Side-chain substitutions in a nanobody directed at a Chitinophagaceae restriction endonuclease

The site on this restriction endonuclease from Chitinophagaceae poses a problem of mixed chemistry. Exposed aromatic and aliphatic side chains lie among lysines and carboxylates, so a binder has to cover nonpolar surface while accommodating charges of both signs. All structures here are computed, and each effect on binding is a judgment drawn from the predicted interface rather than a measurement.

Target sequence: MAVSDKIQLKHPAGKNAPKISVKTYELFKTAITQILTQTPLITYSDLADKVSEYIRDNRSDFFGSVEWFTVTVKQHLESEGIIETIIENGRKMHKLV

Starting nanobody: QVQLQESGGGLVQAGGSLRLSCAASGNVADDYAMGWYRQAPGKEREFVASILRRGSTDYADSVKGRFTISRDNAKNTVYLQMNSLKPEDTAVYYCAVIDPVNLRSPSSVDYWGQGTQVTVSS

Folding the sequences together gives this model.
């Protein structure tokens, strides 16, 4: 983390994505990947609920939109090939690659 | 395919209130936001408010404290309660389905409504 305290997020469709702090990125990446390890195939809504619980339980001092960071970091992880989205019974489902 | 139908626009005196509604037909993905943009004559379309599936909101500074966005996911409908209206709020208001990647950029909008006119007289 010594070179920069910000990371440029990516988007799986190449859209312009924001820069966020590396600290925030690592927090949400950790939450998302731990949840997906325990629940290998999940809807976005259930993932977002579980990330909210994770942040409440581990970083109750976090300030900012937990939902927005969840979705934007998830999109970045899709772009990196760490998460994939599949369609199951007409619904988007998310999993680790 | 998603289609958006706005309603609730009209003419109101400064200080008054209006409530806009936008019903979506079709399936709006649960990781997408819904929201509102507006365009005054001769100006660029600008962000007004957005709401994520689970209720997290964002507002442009010019409307914060006066406008409230809400959604009813069972009806695929988003609402904009506009209070303390000013002549500067006069614009066509567009409902939008928004990729959260950049909630404030029109380029993140996947589906636009037809727009509804709001006119605030002095």
């Amino acid at each position: 983390m010594a070179v920069s305290d910000k990371i440029q997020l990516k988007h799986p469709a190449g859209k312009n994505a924001p820069k966020i702090s590396v600290k925030t990125y690592e927090l949400f990446k950790t939450a998302i990947t731990q949840i997906l390890t325990q629940t290998p195939l999940i809807t976005y809504s259930d993932l977002a609920d579980k990330v909210s619980e994770y942040i409440r339980d581990n970083r109750s001092d976090f300030f900012g939109s937990v939902e927005w960071f969840t979705v934007t970091v998830k999109q970045h992880l899709e772009s990196e090939g760490i998460i994939e989205t599949i369609i199951e019974n007409g619904r988007k489902m998310h999993k680790l690659v | 395919q998603v289609q958006l139908q706005e309603s609730g626009g009209g003419l109101v005196q400064a200080g008054g209130s209006l409530r806009l509604s936008c019903a979506a037909s079709g399936n709006v993905a649960d990781d997408y936001a819904m929201g509102w943009y507006r365009q005054a004559p001769g100006k660029e379309r600008e962000f007004v408010a957005s709401i994520l599936r689970r209720g997290s909101t964002d507002y442009a500074d010019s409307v914060k404290g006066r406008f409230t966005i809400s959604r009813d996911n069972a009806k695929n409908t988003v609402y904009l309660q506009m209070n303390s209206l000013k002549p500067e709020d006069t614009a066509v208001y567009y409902c939008a389905v928004i990729d959260p990647v950049n909630l404030r950029s029109p380029s993140s909008v996947d589906y636009w409504g037809q727009g509804t006119q709001v006119t605030v007289s002095s």

Numbering is sequential along each chain and follows no antibody scheme. All substitutions are in the binder. Each design is made from, and compared with, the current lead, initially the starting nanobody.

1. This design changes V to P at position 101 and L to T at position 103, both in CDR3. V101 lies against target H11, K15 and A17, and L103 against target W68. With both substitutions, the modelled complex seems more tightly bound, and the design becomes the current lead. P101 meets target P18, W68 and T72 and hydrogen-bonds to W68 through its backbone, while T103 makes no lasting contact. The backbone of binder P100 exchanges target W68 for H11 and Q75. Proline may settle the loop into a better register, although neither substitution is isolated.

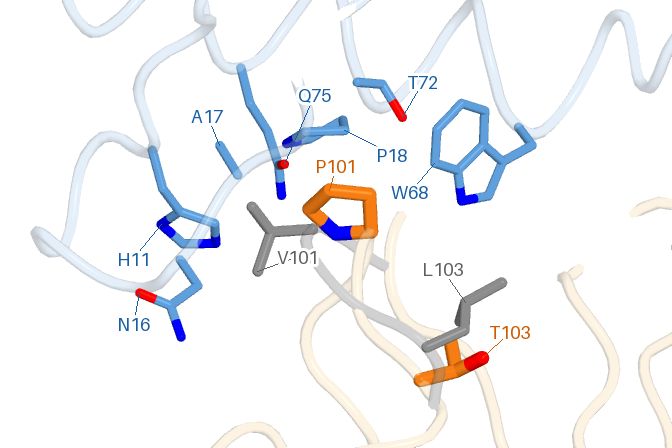
V to P at position 101 and L to T at position 103, with old side chains gray, new ones orange, and target residues including P18, W68 and T72 blue. Dashes in these pictures mark polar contacts in a single prediction; only those that persist from model to model count as bonds in the text.

2. The substitutions are D to E at position 30 (CDR1), G to R at position 55 (CDR2) and S to L at position 108 (CDR3). D30 rests on target Y44 and hydrogen-bonds to S45, the G55 backbone bonds to target E67, and S108 grazes target K15. The combination probably impairs binding severely. No reliable binding geometry emerges, so contacts cannot identify the cause.

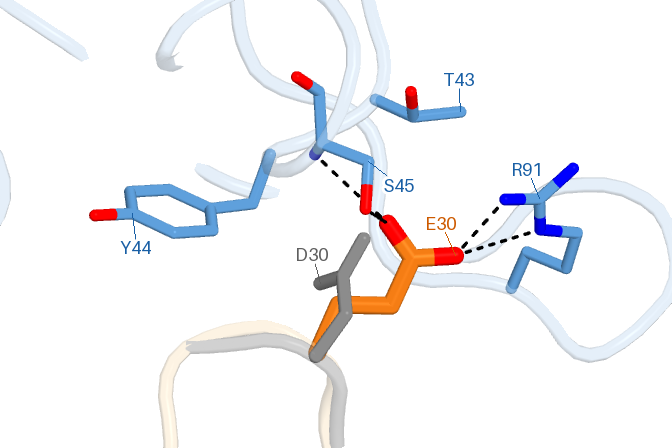
D to E at position 30, with target Y44, S45 and R91.

3. N to R at position 102 replaces a CDR3 residue that only brushes target N16. The variant is predicted to engage the target less strongly than the current lead. R102 reaches target W68, but binder P100 loses its backbone bond to target H11, and binder D31 its salt bridge to target K92. Accommodating the long side chain may displace more useful interactions.

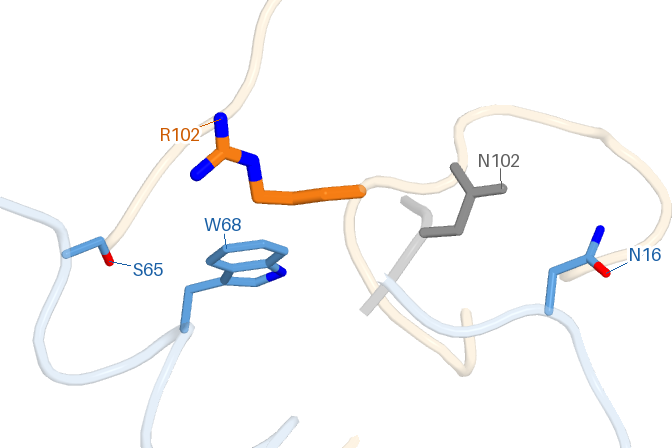
N to R at position 102, with target N16, S65 and W68.

4. D to R at position 30 is paired with N to R at position 102. D30 engages target Y44 and S45, whereas N102 hardly reaches target N16. Predicted binding is greatly impaired, and the nanobody cannot be placed with confidence. The loss exceeds that from R102 alone, implicating position 30, where arginine cannot accept hydrogen bonds as the carboxylate does.

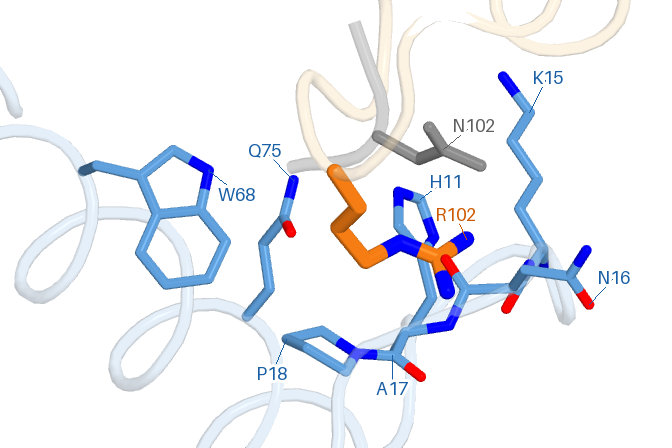
N to R at position 102, laid onto the earlier design's pose, with target N16, P18 and W68.

5. CDR2 receives L to F at position 52 and G to K at position 55. L52 contacts target E67 and W68, and the G55 backbone bonds to E67. The computed result is a loss in affinity. F52 meets target Y44, E67 and V71, K55 finds no stable partner, and binder R53 and R54 lose their backbone bonds to target E67. Losing the flexible glycine may reshape the turn, but the two effects are not separated.

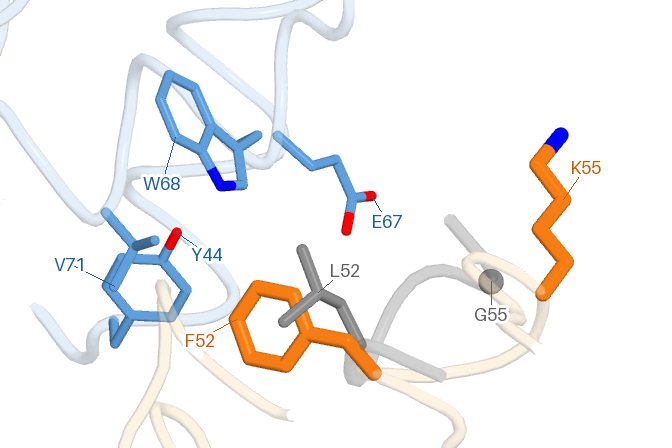
L to F at position 52 and G to K at position 55, with target Y44, E67, W68 and V71.

6. This design combines D to Q at position 30, D to L at position 99 and P to M at position 100. D30 engages target Y44 and S45. In CDR3, D99 and the P100 backbone both bond to target H11 and Q75, while D99 pairs with target K15 and P100 touches target V71. The interface is expected to bind far worse. No dependable structure results, plausibly because polar anchors and loop rigidity are lost together.

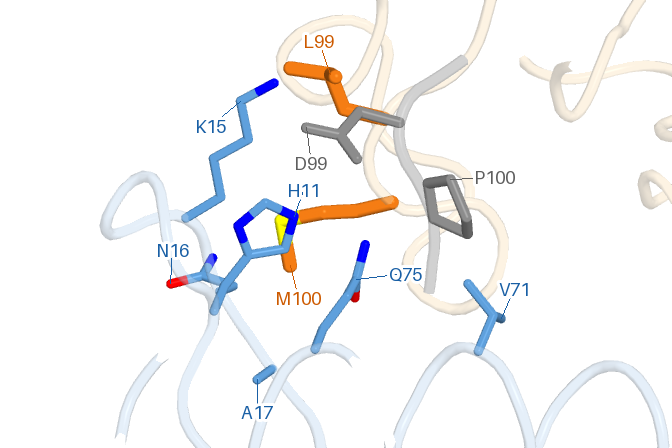
D to L at position 99 and P to M at position 100, laid onto the earlier design's pose, with target H11, K15, V71 and Q75.

7. The substitutions are D to E at position 31, Y to T at position 32 and D to Y at position 99. In CDR1, D31 touches target Y44 and forms salt bridges with K74 and K92, and Y32 skims K92. D99 engages target H11, K15 and Q75. With these changes, the modelled complex seems much more loosely bound. Its geometry is unresolved, but shifting one carboxylate and deleting another could spoil pairing with the target lysines.

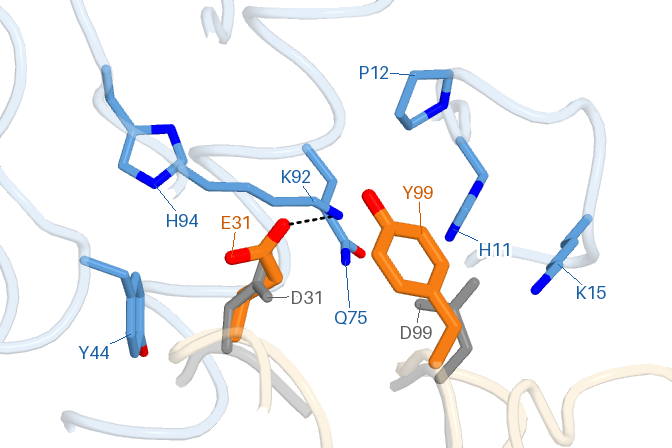
D to E at position 31 and D to Y at position 99, with target H11, K15, Y44, Q75 and K92.

8. D to S at position 110 replaces a CDR3 residue that forms a salt bridge with target K15. This substitution probably impairs binding greatly, and the nanobody has no well-defined placement. Serine is both uncharged and short, so it may be unable to hold the lysine by either ion pairing or hydrogen bonding.

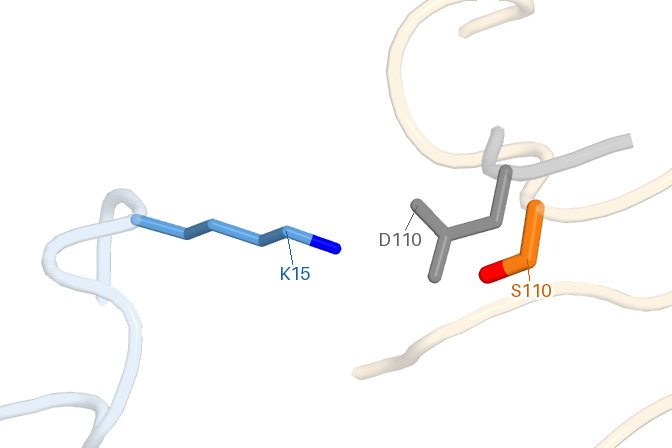
D to S at position 110, with target K15.

9. D to L at position 30 accompanies G to A at position 55 and D to E at position 110. On the target, D30 contacts Y44 and S45, G55 contacts E67, and D110 pairs with K15. The variant is predicted to engage far less strongly than the current lead, with no trustworthy geometry. Leucine's side chain cannot hydrogen-bond to target S45, although the added methyl group or the longer acid could also contribute.

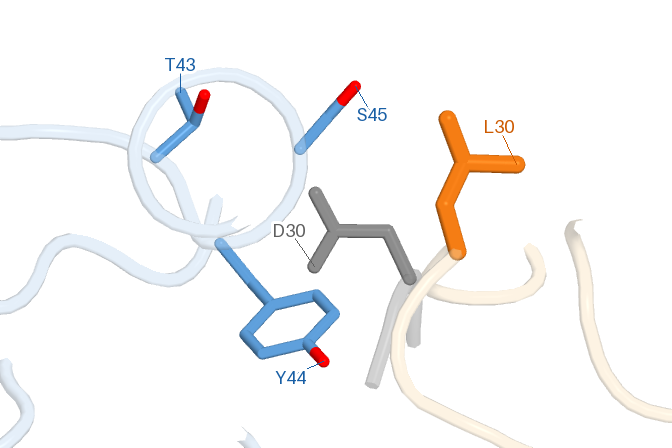
D to L at position 30, with target T43, Y44 and S45.

10. This design changes D to E at position 31 and L to G at position 52. D31 engages target Y44, K74 and K92, and L52 covers target E67 and W68. Predicted binding is severely impaired, and the arrangement of the complex is uncertain. Glycine removes nonpolar packing and glutamate may misplace the retained charge, so either could be responsible.

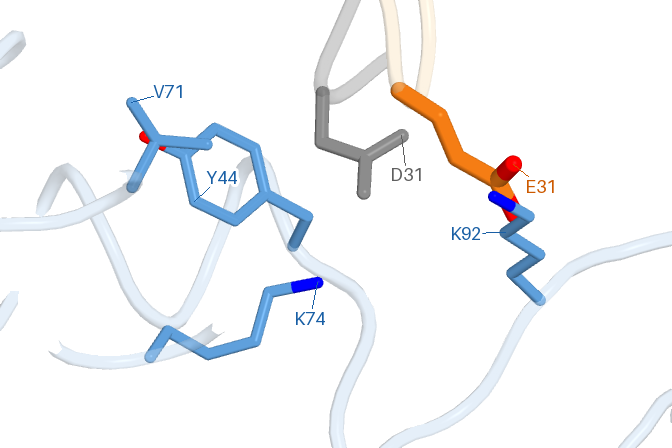
D to E at position 31, laid onto the earlier design's pose, with target Y44, V71, K74 and K92.

11. P to I at position 100 replaces a residue that sits against target V71 and bonds through its backbone to target H11 and Q75. The computed result is a large loss in affinity, without a credible binding mode. Since isoleucine is also nonpolar, the likely contribution of proline is its compact ring and constrained backbone.

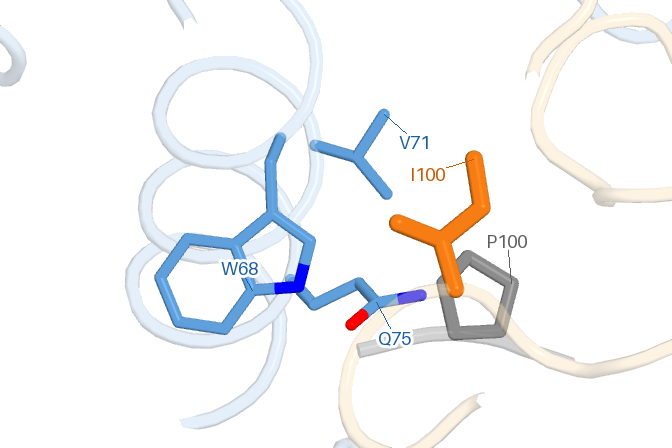
P to I at position 100, with target W68, V71 and Q75.

12. A to Y at position 29 alters a CDR1 residue that touches target K92. The interface is expected to bind far better, and this design becomes the current lead. Y29 spans target I87 and K92, binder N27 gains contact with target G90, and binder D31 packs against K92. The ring probably covers strand surface beyond the reach of a methyl group. The gain comes even though binder D99 loses its salt bridge to target K15.

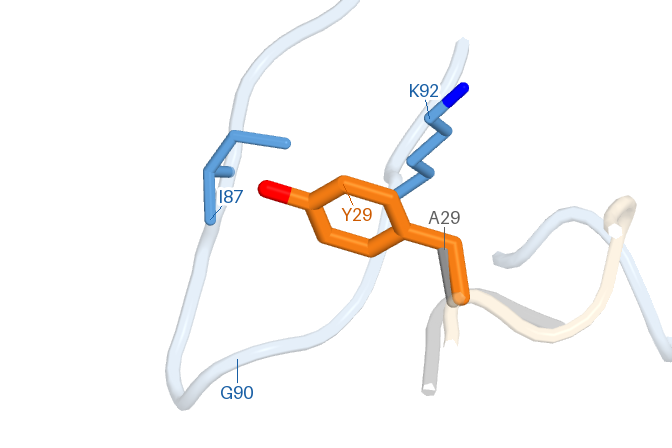
A to Y at position 29, with target I87, G90 and K92.

13. D to R at position 30 and N to R at position 102 are now made in the Y29 background. Here D30 contacts target Y44 and S45 and pairs with R91, while N102 has no persistent partner. With both arginines, the modelled complex seems far more loosely bound and has no settled geometry. Repulsion between binder R30 and target R91 is a plausible contributor.

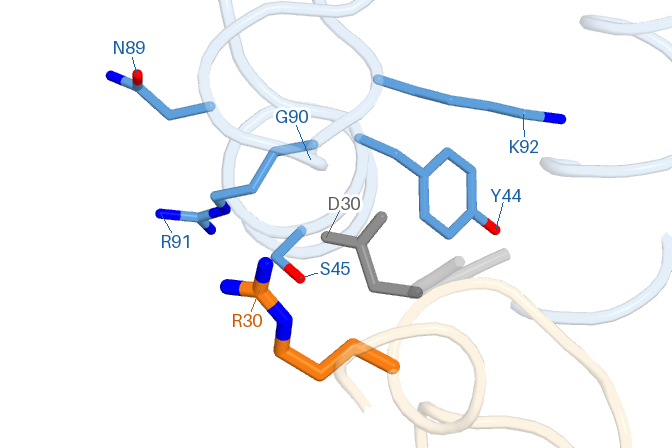
D to R at position 30, laid onto the earlier design's pose, with target Y44, S45 and R91.

14. The substitutions are D to I at position 31 and P to S at position 100. D31 lies against target Y44 and V71 and pairs with K74 and K92, while P100 engages target H11, V71 and Q75. Together they probably impair binding severely. No reliable structure is obtained, and lost charge pairing and a looser CDR3 are both possible causes.

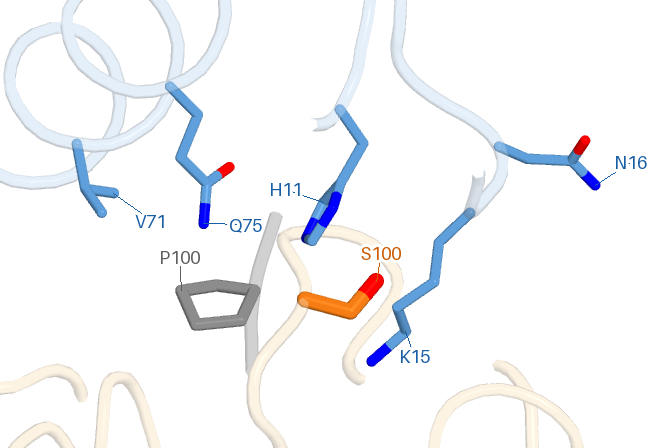
P to S at position 100, laid onto the earlier design's pose, with target H11, V71 and Q75.

15. This design combines D to L at position 30, D to E at position 31 and P to E at position 100. The aspartates engage target residues including Y44, S45, K74, R91 and K92, and P100 meets target H11, V71 and Q75. The variant is predicted to engage much less strongly than the current lead, and its placement is unresolved. Disturbing CDR1 and CDR3 together may explain this.

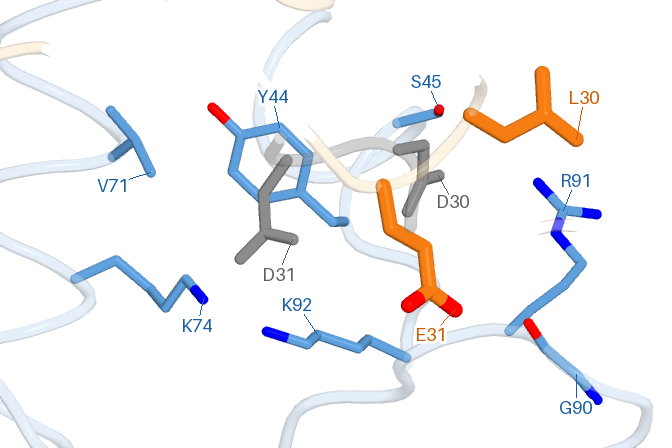
D to L at position 30 and D to E at position 31, laid onto the earlier design's pose, with target Y44, S45, K74, R91 and K92.

16. The substitutions are L to F at position 52, T to L at position 103 and D to N at position 110. L52 contacts target E67 and W68, T103 has no regular partner, and D110 pairs with target K15. Predicted binding is improved, and the design becomes the current lead. F52 adds target V71 to the leucine's contacts, L103 regains target W68, and N110 hydrogen-bonds to K15. Fuller nonpolar packing is the likely benefit, though no substitution is isolated. In this setting, a neutral amide appears sufficient at position 110.

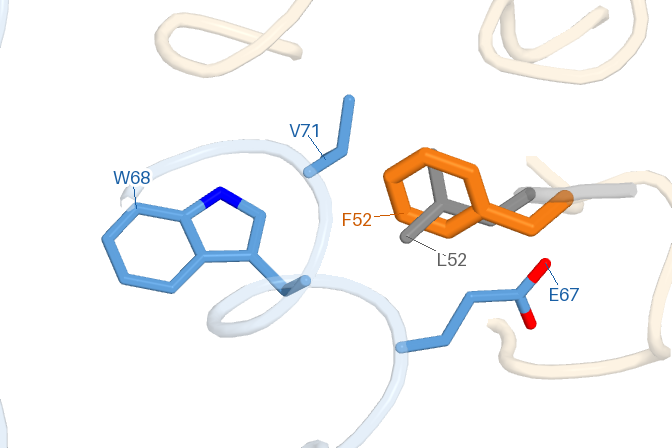
L to F at position 52, with target E67, W68 and V71.

17. R to K at position 54 changes a CDR2 residue that lies along target A48, D49 and E67, with a salt bridge to D49 and a backbone bond to E67. The computed result is a loss in affinity. K54 keeps both polar interactions but touches target S45 in place of A48, and binder N110 loses its bond to target K15. The broad guanidinium group of arginine probably supplies a fit that charge alone does not.

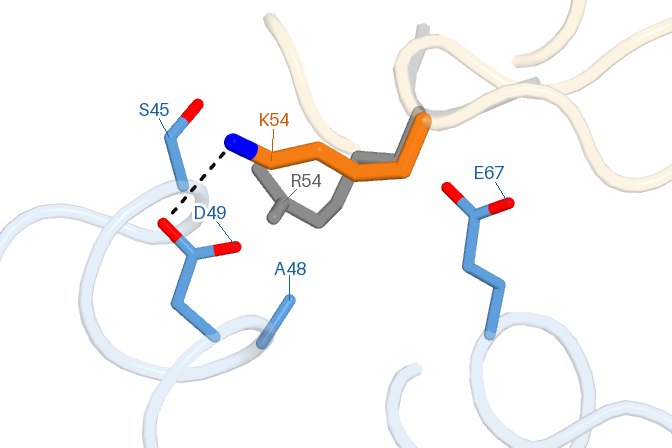
R to K at position 54, with target S45, A48, D49 and E67.

Design 16 is the best overall, with a confidently modelled interface and far better predicted binding than the starting nanobody. It carries Y29, F52, P101 and N110, with position 103 restored to leucine.

Final sequence: QVQLQESGGGLVQAGGSLRLSCAASGNVYDDYAMGWYRQAPGKEREFVASIFRRGSTDYADSVKGRFTISRDNAKNTVYLQMNSLKPEDTAVYYCAVIDPPNLRSPSSVNYWGQGTQVTVSS

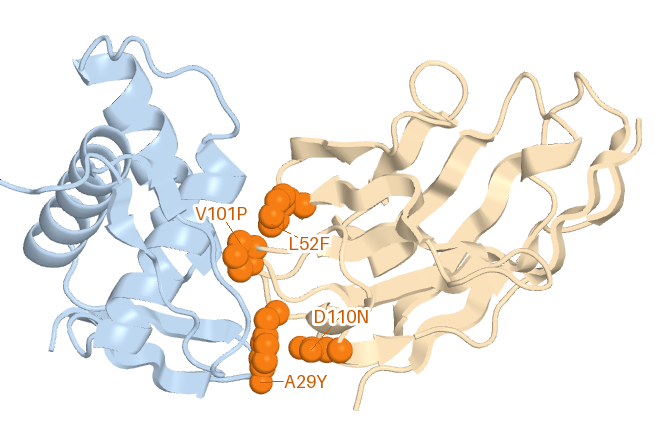
The whole final complex, with the target pale blue, the binder pale orange and side chains that differ from the start as orange spheres.

The predictions favor a binder that uses all three loops. In CDR1, tyrosine at position 29, against target I87 and K92, gives the only gain traced to a single substitution. Aspartates at positions 30 and 31 suit target Y44, S45, K74 and K92. Every design replacing either fares far worse, although neither is changed alone. In CDR2, the preferred design places phenylalanine at position 52 against target W68 and V71, arginine at position 54 against target D49, and a turn containing G55 and S56 beside target E67.

In CDR3, the predictions favor prolines at positions 100 and 101, and the preferred design keeps D99 beside target H11, K15 and Q75, and L103 against target W68. Position 110 appears to need a polar group that reaches target K15, such as aspartate or asparagine. Single substitutions argue against lysine at position 54, isoleucine at 100, arginine at 102 and serine at 110. The evidence against replacing binder G55 or D99 comes only from combined changes.